# Side-chain replacements in a nanobody against translation initiation factor IF-2 subunit beta

A loop isoleucine, contacted by all three CDRs of the starting nanobody, marked the modelled site on translation initiation factor IF-2 subunit beta from the DPANN group. All structures and binding effects were predicted by computation, and none was measured.

Target sequence: MTDKFNYEKMLDSAYEQLPKRTATDERFELPILDTFPQGSKTIVKNFDTALEKIRRKKEEVIKYLSRELAIPISHDGSRLTLNGKINSRLLNEKFSDYVNSHVLCKECKKPDTNIIEEHGVKVLRCEACGAKSPVR

Starting nanobody: QVQLVESGGGLVQAGGSLRLSCAASGSSVSIYFMGWYRQAPGKQRELVAAIDRNGITEYADSVKGRFTISRDNAKNTVYLQMNSLKPGDTAVYYCNLLVPVGYRLKDYWGQGTQVTVSS

A model of the two together, with the target as the first chain:
């Protein structure tokens, strides 16, 4: 009966980071994936552009999205084809989750990161503050 | 930093029409997604209609053909034209904006406007 909403829980301490002499201003905004219906499928035309802003391999992001949306996704050239009717809001919520869990540094919140492998485990490494954190 | 002002609700007889509007202020741009949700007493909030920045719309099955969503980007306003209203459309209608803020999508909600459809 009652609606559930969670819009706090962002008490995550906005801790000032140390050391942060990278001095990068945070002008990053989440790139939005544009969806276009095509019959029973959904087309995304701006996937390549969005990925340039986070510097990740297409295959990794596609694998994540396909799992989270529980649908097959194919990539042909510059566009994604989602094999299902996926509304734009849902797709971008999952993409936002990816960015926050696989791209943003957990300490300084900057997107200047990469995924490296250490001892067979994927690790998110921040180029801005040097922090490392595990990633699945 | 975004304020939403809804208007246009009220009491109407079945078969009638209402036009809801929701004006956003304080938004810098990039209002990606605009929509209307509704919640009747004892029920979960449900999507009624939505429109993205490219004009792609989505409607709940229960309102298709009767409701039309539109947006006026110059006024940062979203509208819901509701025709052929039925008693089952009685609910509080909430305006919703989805805006990228930093690395997250942030929802902004209006206070809600009551729509009551009498038989």
């Amino acid at each position: 009966m009652t609606d559930k909403f969670n819009y706090e829980k962002m008490l995550d301490s906005a801790y000032e980071q140390l050391p942060k002499r990278t001095a990068t201003d945070e002008r990053f905004e989440l790139p939005i994936l544009d969806t276009f219906p095509q019959g029973s499928k959904t087309i995304v035309k701006n996937f390549d552009t969005a990925l340039e802003k986070i510097r990740r391999k297409k295959e990794e992001v596609i694998k994540y999205l396909s799992r989270e949306l529980a649908i097959p996704i194919s990539h042909d050239g510059s566009r994604l084809t989602l094999n299902g009717k996926i509304n734009s809001r849902l797709l971008n919520e999952k993409f936002s989750d990816y960015v926050n869990s696989h791209v943003l540094c957990k300490e300084c919140k900057k997107p200047d990161t990469n995924i490296i492998e250490e001892h067979g485990v994927k690790v998110l490494r921040c180029e801005a503050c040097g922090a490392k954190s595990p990633v699945r | 930093q975004v304020q939403l002002v809804e208007s246009g609700g009220g009491l109407v007889q079945a078969g009638g029409s209402l036009r809801l509007s929701c004006a956003a202020s304080g938004s810098s741009v990039s209002i990606y997604f605009m929509g209307w949700y509704r919640q009747a007493p004892g029920k979960q909030r449900e999507l009624v209609a939505a429109i993205d920045r490219n004009g792609i719309t989505e409607y709940a099955d229960s309102v298709k053909g009767r409701f039309t969503i539109s947006r006026d980007n110059a006024k940062n306003t979203v509208y819901l034209q509701m025709n052929s209203l039925k008693p089952g459309d009685t609910a509080v209608y909430y305006c919703n904006l989805l805006v990228p803020v930093g690395y997250r999508l942030k929802d902004y909600w209006g206070q809600g406007t009551q729509v009551t459809v009498s038989s």

Numbering is sequential along each chain and follows no antibody scheme. Residues belong to the binder unless assigned to the target.

At the start, Tyr32, Arg53 and Pro100 surrounded that isoleucine, target Ile32. CDR2 extended over target Asp34, Phe36 and Pro37, while CDR3 lay between the target loop around Leu30 and the target helix bearing Arg89 and Asn100. Each variant was made from, and compared with, the best design so far, called the incumbent.

(1) Phe33→Leu in CDR1 ranked far worse. The phenylalanine had only grazed target Ser88 and Arg89, yet with the smaller, aliphatic leucine the complex could not be modelled reliably. Such faint contacts did not explain so large a loss.

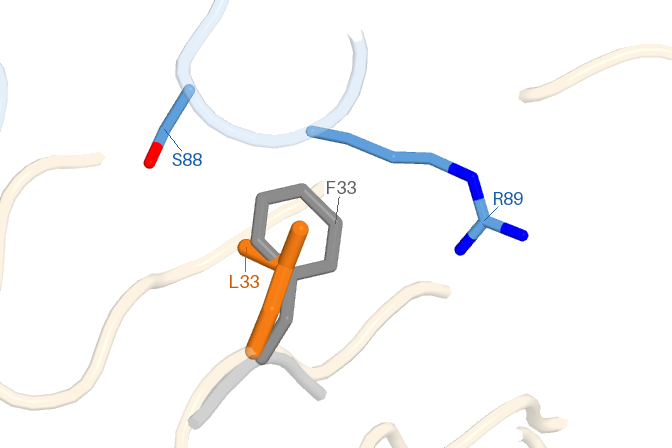
Phe33→Leu, overlaid on the earlier pose, with the old side chain in gray, the new one in orange and target Ser88 and Arg89 in blue. Dashes in these pictures mark polar contacts in a single prediction; the text counts only contacts that most of the models share.

(2) Ser30→Asn in CDR1 with Arg53→Lys in CDR2 had a strongly negative predicted effect. Ser30 had merely brushed target Glu29, whereas Arg53 had lain against target Ile32, hydrogen-bonded to its backbone and formed a salt bridge with target Asp34. The variant had no dependable pose. Lysine kept the charge but lacked the branched guanidinium group, a plausible cause, although the replacements were not tested separately.

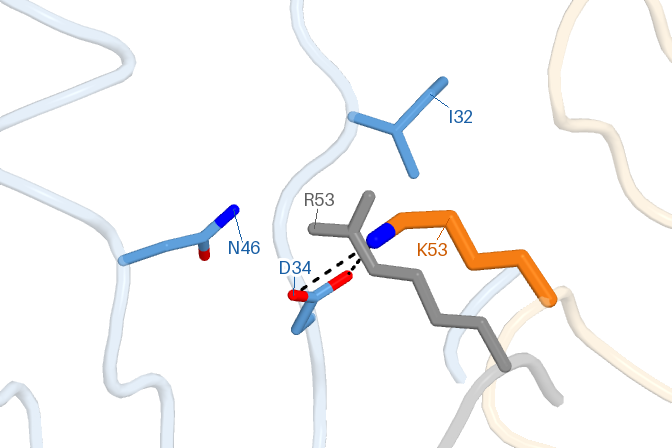
Arg53→Lys beside target Ile32, Asp34 and Asn46.

(3) Glu58→Asp in CDR2 with Asp107→Tyr in CDR3 gave much lower predicted affinity, and the binder's placement became uncertain. Glu58 had scarcely reached target Asn87, while Asp107 had formed a salt bridge with target Arg89. A neutral tyrosine could not supply that charge pairing, though shortening residue 58 may also have mattered.

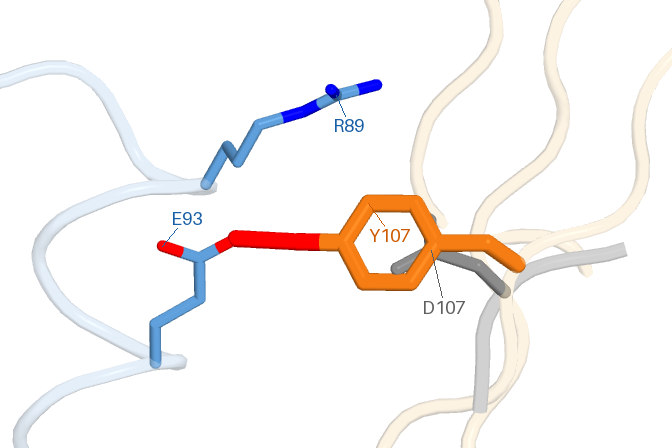
Asp107→Tyr with target Arg89 and Glu93.

(4) Glu58→Tyr alone ranked far worse. An aromatic ring replaced a CDR2 carboxylate in marginal contact with target Asn87, and no credible binding geometry emerged. The original contact offered little explanation for this sensitivity.

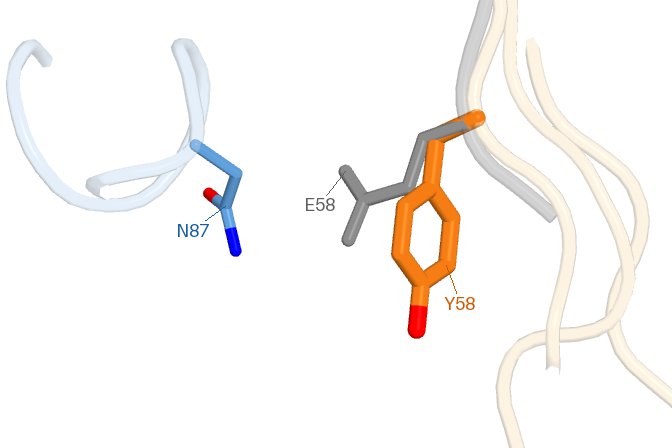
Glu58→Tyr near target Asn87, overlaid on the earlier pose.

(5) For Leu105→Tyr in CDR3, the predicted effect was strongly negative. Leucine had nestled between target Leu30 in the loop and target Asn92 and Glu93 on the helix. The variant could not be placed with confidence, possibly because a long ring with a polar tip fitted this space poorly.

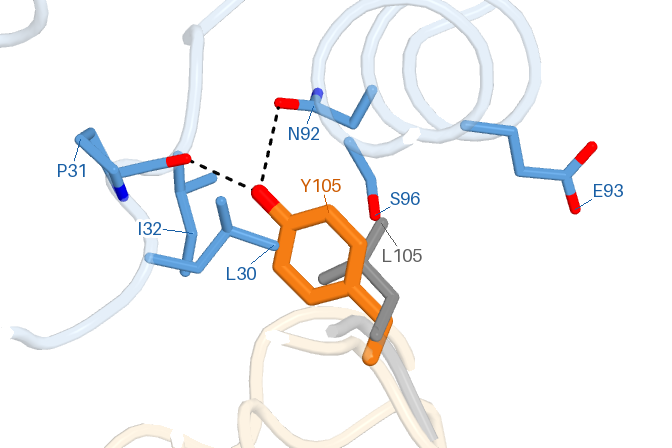
Leu105→Tyr among target Leu30, Ile32, Asn92, Glu93 and Ser96.

(6) Arg53→Tyr with Asn54→Asp, both in CDR2, ranked far worse and left the pose unresolved. Both original residues had engaged target Asp34, Arg53 by a salt bridge and Asn54 by a hydrogen bond, and they had rested on target Ile32 and Phe36, respectively. Removing a positive charge and adding a negative one beside that carboxylate probably turned attraction into repulsion.

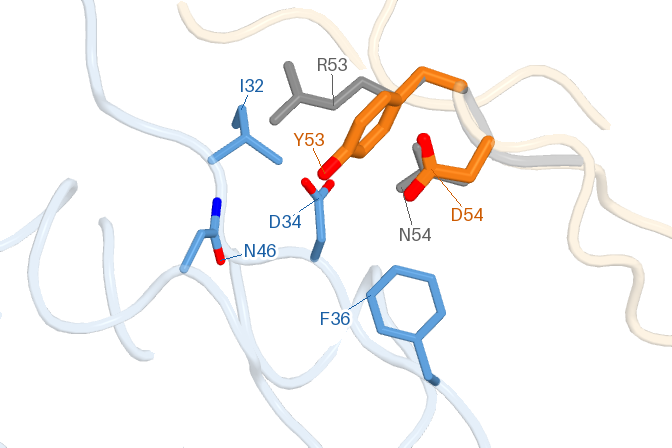
Arg53→Tyr and Asn54→Asp near target Ile32, Asp34 and Phe36, overlaid on the earlier pose.

(7) Ile56→Ser in CDR2 lowered predicted affinity. Isoleucine had covered Phe36 and Pro37 on a target strand, whereas serine only skimmed target Thr35 and Pro37. The binder shifted, and Arg53 lost its hydrogen bond to the backbone of target Ile32. Nonpolar packing here may therefore have helped hold CDR2 in register.

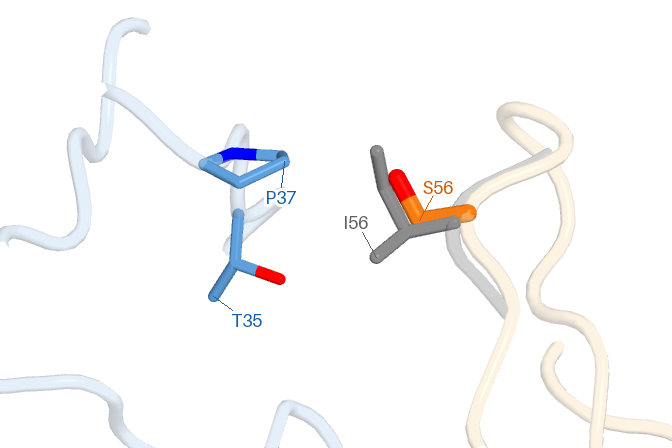
Ile56→Ser with target Thr35 and Pro37, the earlier binder overlaid on the variant's pose.

(8) Tyr103→Phe in CDR3 ranked better and became the incumbent. The ring kept its contacts with target Phe28, Leu104 and Pro111 and added target Glu29, Leu30 and Val99. A backbone hydrogen bond to target Ser96 joined the existing one to target Asn100. Removing the hydroxyl may have let this part of CDR3 settle closer to the helix.

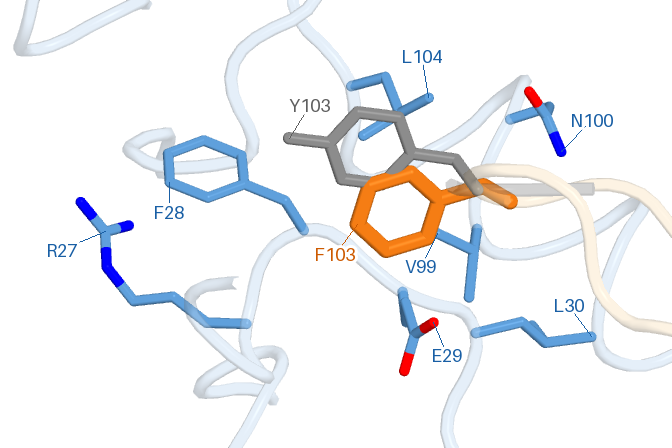
Tyr103→Phe among target Phe28, Glu29, Leu30, Val99, Asn100 and Leu104.

(9) With Leu105→Arg in CDR3, predicted affinity was much lower. Leucine's fit against target Leu30, Asn92 and Glu93 gave way to an ill-defined complex, despite the acidic partner seemingly available to arginine. Together with variant 5, this suggested that the position suited a compact nonpolar side chain.

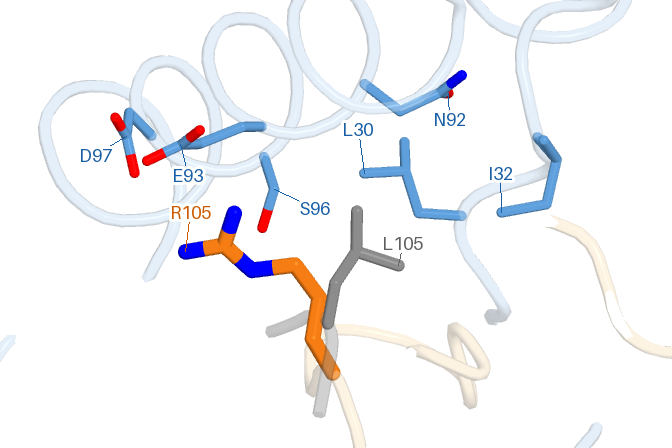
Leu105→Arg among target Leu30, Asn92, Glu93 and Asp97.

(10) Tyr32→Met in CDR1 with Phe103→Ala in CDR3 had a positive predicted effect, and both were carried forward. Methionine stayed against target Ile32 and packed against target Ser88 and Asn92, where tyrosine had made hydrogen bonds. Alanine gave up the ring's packing except with target Phe28, but retained the backbone hydrogen bonds to target Ser96 and Asn100. The ring at 103 thus appeared dispensable in this setting, although neither replacement could be credited individually.

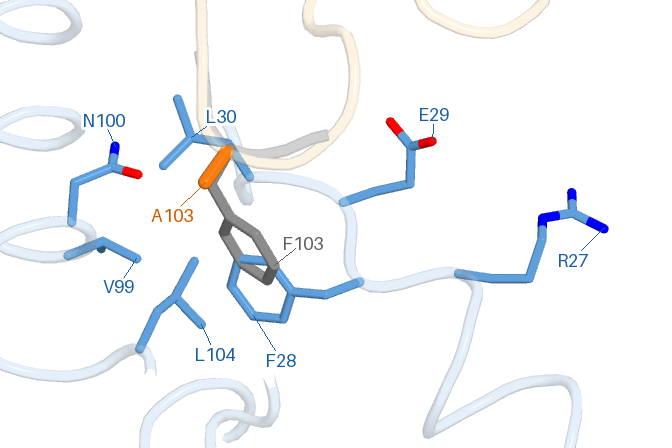
Phe103→Ala among target Phe28, Leu30, Val99, Asn100 and Leu104.

(11) Gly102→Trp with Arg104→Ser, both in CDR3, ranked far worse. Tryptophan preserved the main-chain hydrogen bond with target Leu30 and added packing against target Leu104 and Lys109. Serine lost arginine's salt bridge to target Asp97 and its packing against target Asn100, keeping only glancing contacts. Either the lost charge pair or strain from replacing a flexible glycine could have outweighed the added surface.

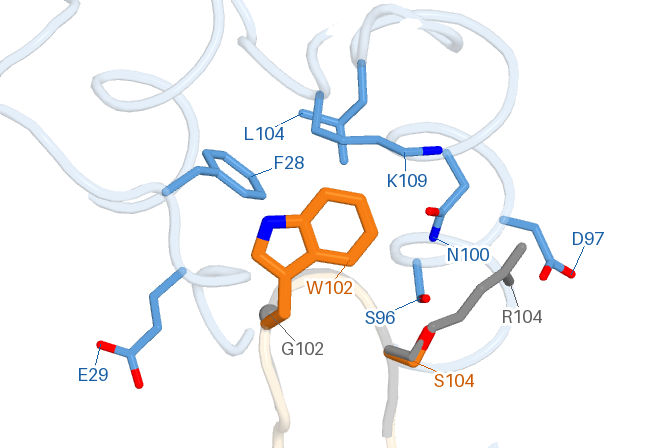
Gly102→Trp and Arg104→Ser with target Asp97, Asn100, Leu104 and Lys109.

(12) Met32→Asn in CDR1 with Leu98→Ser in CDR3 sharply lowered predicted affinity. Methionine had lain against target Ile32, Ser88 and Asn92, and leucine against target Arg89, but neither smaller polar residue held a lasting contact. The binder also moved, and Ile56 lost its packing against target Phe36.

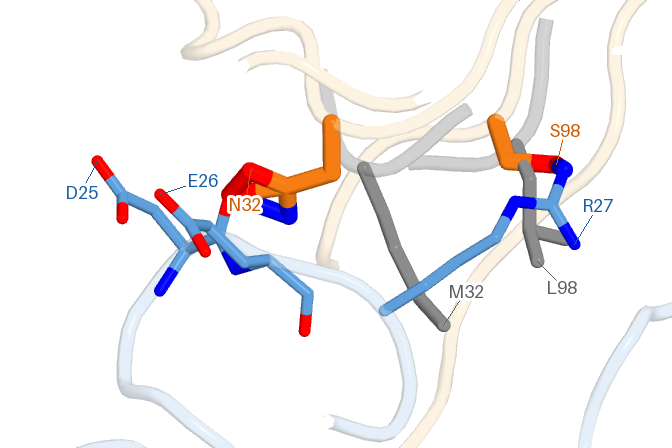
Met32→Asn and Leu98→Ser with target Asp25, Glu26 and Arg27, the earlier binder overlaid on the variant's pose.

(13) Met32→Asn alone ranked about level with the incumbent, which was retained. Asparagine again kept none of methionine's contacts, so these seemed expendable in this background. The comparison implicated Leu98→Ser in the preceding loss, either by itself or in combination with Asn32.

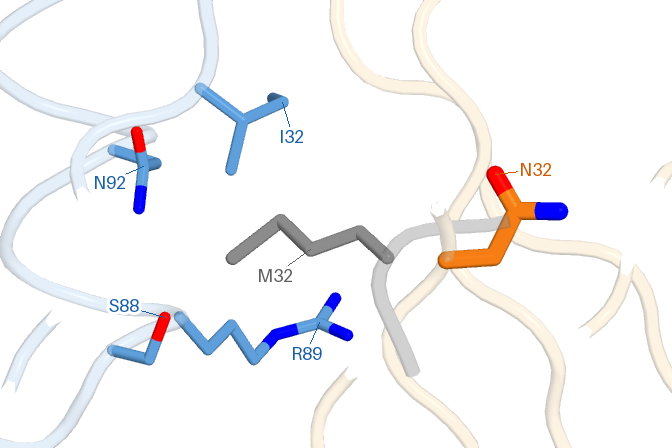
Met32→Asn with target Ile32, Ser88, Arg89 and Asn92.

(14) Phe33→Asp in CDR1 gave higher predicted affinity and was adopted. In the incumbent, phenylalanine had come to rest against target Ser88 and Arg89. Aspartate touched them only lightly, while Glu58 gained a hydrogen bond to target Asn87. A negative charge near target Arg89 may have helped even without a salt bridge. Leucine in variant 1 had offered no such charge, although it was tested in a different background.

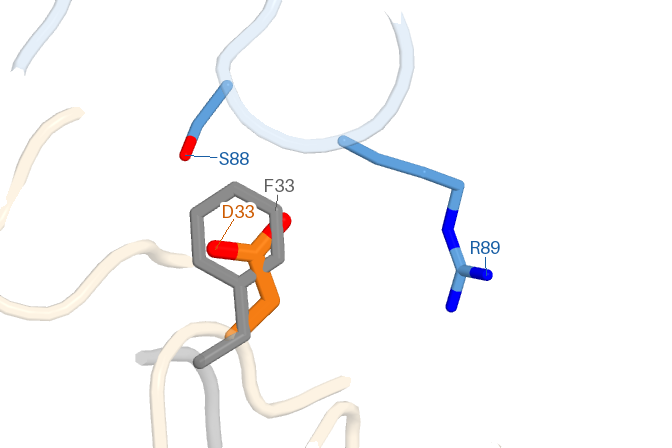
Phe33→Asp beside target Ser88 and Arg89.

(15) For Arg104→Thr in CDR3, the predicted effect was roughly neutral, and arginine was kept. Threonine forfeited the salt bridge with target Asp97 and only brushed target Ser96 and Asn100. This tolerance cast suspicion on Trp102 in variant 11, but that variant had also differed in background and carried serine at 104.

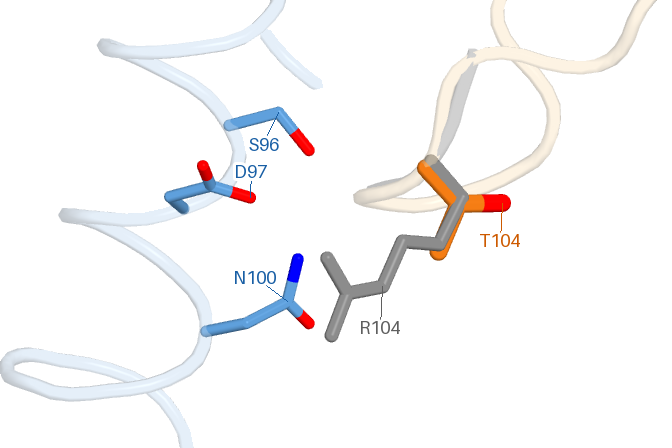
Arg104→Thr with target Ser96, Asp97 and Asn100.

(16) Met32→Asn, now made beside Asp33, ranked far worse. Methionine's packing against target Ile32, Ser88 and Asn92 was lost along with any reliable pose. Since the same replacement had been neutral beside Phe33, CDR1 may have needed a substantial nonpolar side chain at one of these neighboring positions.

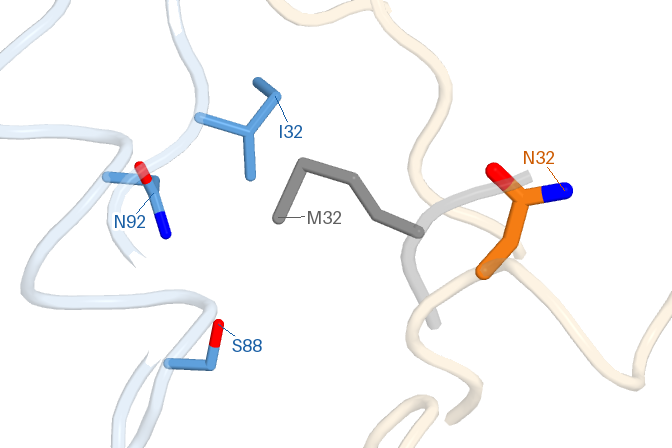
Met32→Asn with target Ile32, Ser88 and Asn92.

(17) Ile56→Val in CDR2 left predicted affinity essentially unchanged and was not adopted. Valine still lay against target Pro37 but no longer against target Phe36. Set against serine in variant 7, this suggested that branched, nonpolar character mattered more than isoleucine's full length.

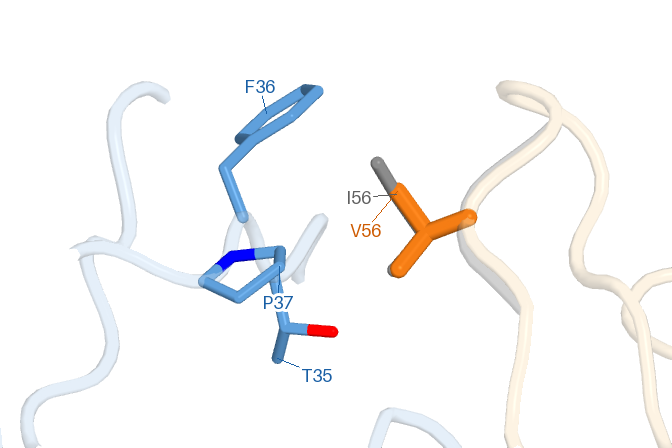
Ile56→Val with target Thr35, Phe36 and Pro37, the earlier binder overlaid on the variant's pose.

The best design overall was variant 14, which differed from the start by Tyr32→Met, Phe33→Asp and Tyr103→Ala. It ranked far better than the starting nanobody, and its interface was predicted with confidence.

Final nanobody: QVQLVESGGGLVQAGGSLRLSCAASGSSVSIMDMGWYRQAPGKQRELVAAIDRNGITEYADSVKGRFTISRDNAKNTVYLQMNSLKPGDTAVYYCNLLVPVGARLKDYWGQGTQVTVSS

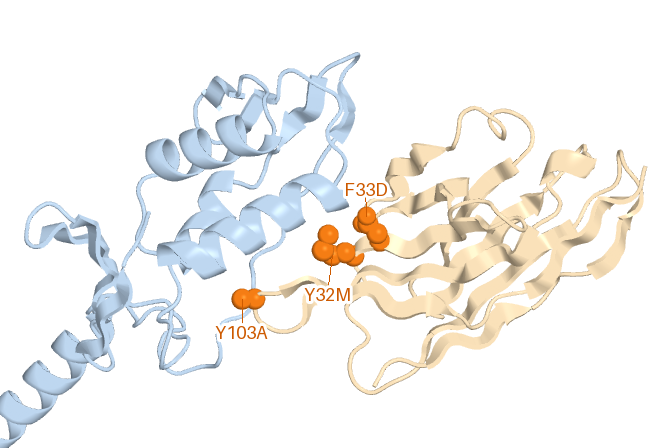
The whole final complex, with the target in pale blue, the binder in pale orange and the side chains that differ from the start as orange spheres.

Against this target, the predictions favored nonpolar packing flanked by complementary charges. Met32 and Pro100 covered target Ile32, Arg53 and Asn54 supplied a positive charge and a hydrogen bond to target Asp34, and isoleucine or valine at 56 met target Pro37. Target Arg89 was held by Leu98, a hydrogen bond from Asn96 and a salt bridge from Asp107, with acidic Asp33 nearby and Glu58 bonded to target Asn87. Further along CDR3, Leu105 fitted between the target's loop and helix, while the backbones of Gly102 and Ala103 bonded to target Leu30, Ser96 and Asn100. Neither a ring at 103 nor a charge at 104 appeared essential.

The predictions disfavored tyrosine or arginine at 105, serine at 56, tyrosine at 58, leucine at 33, and asparagine at 32 beside Asp33. Variants that replaced Arg53, Asn54, Leu98, Gly102 or Asp107 also ranked far worse, which argued for keeping these residues, although each was changed only as part of a pair.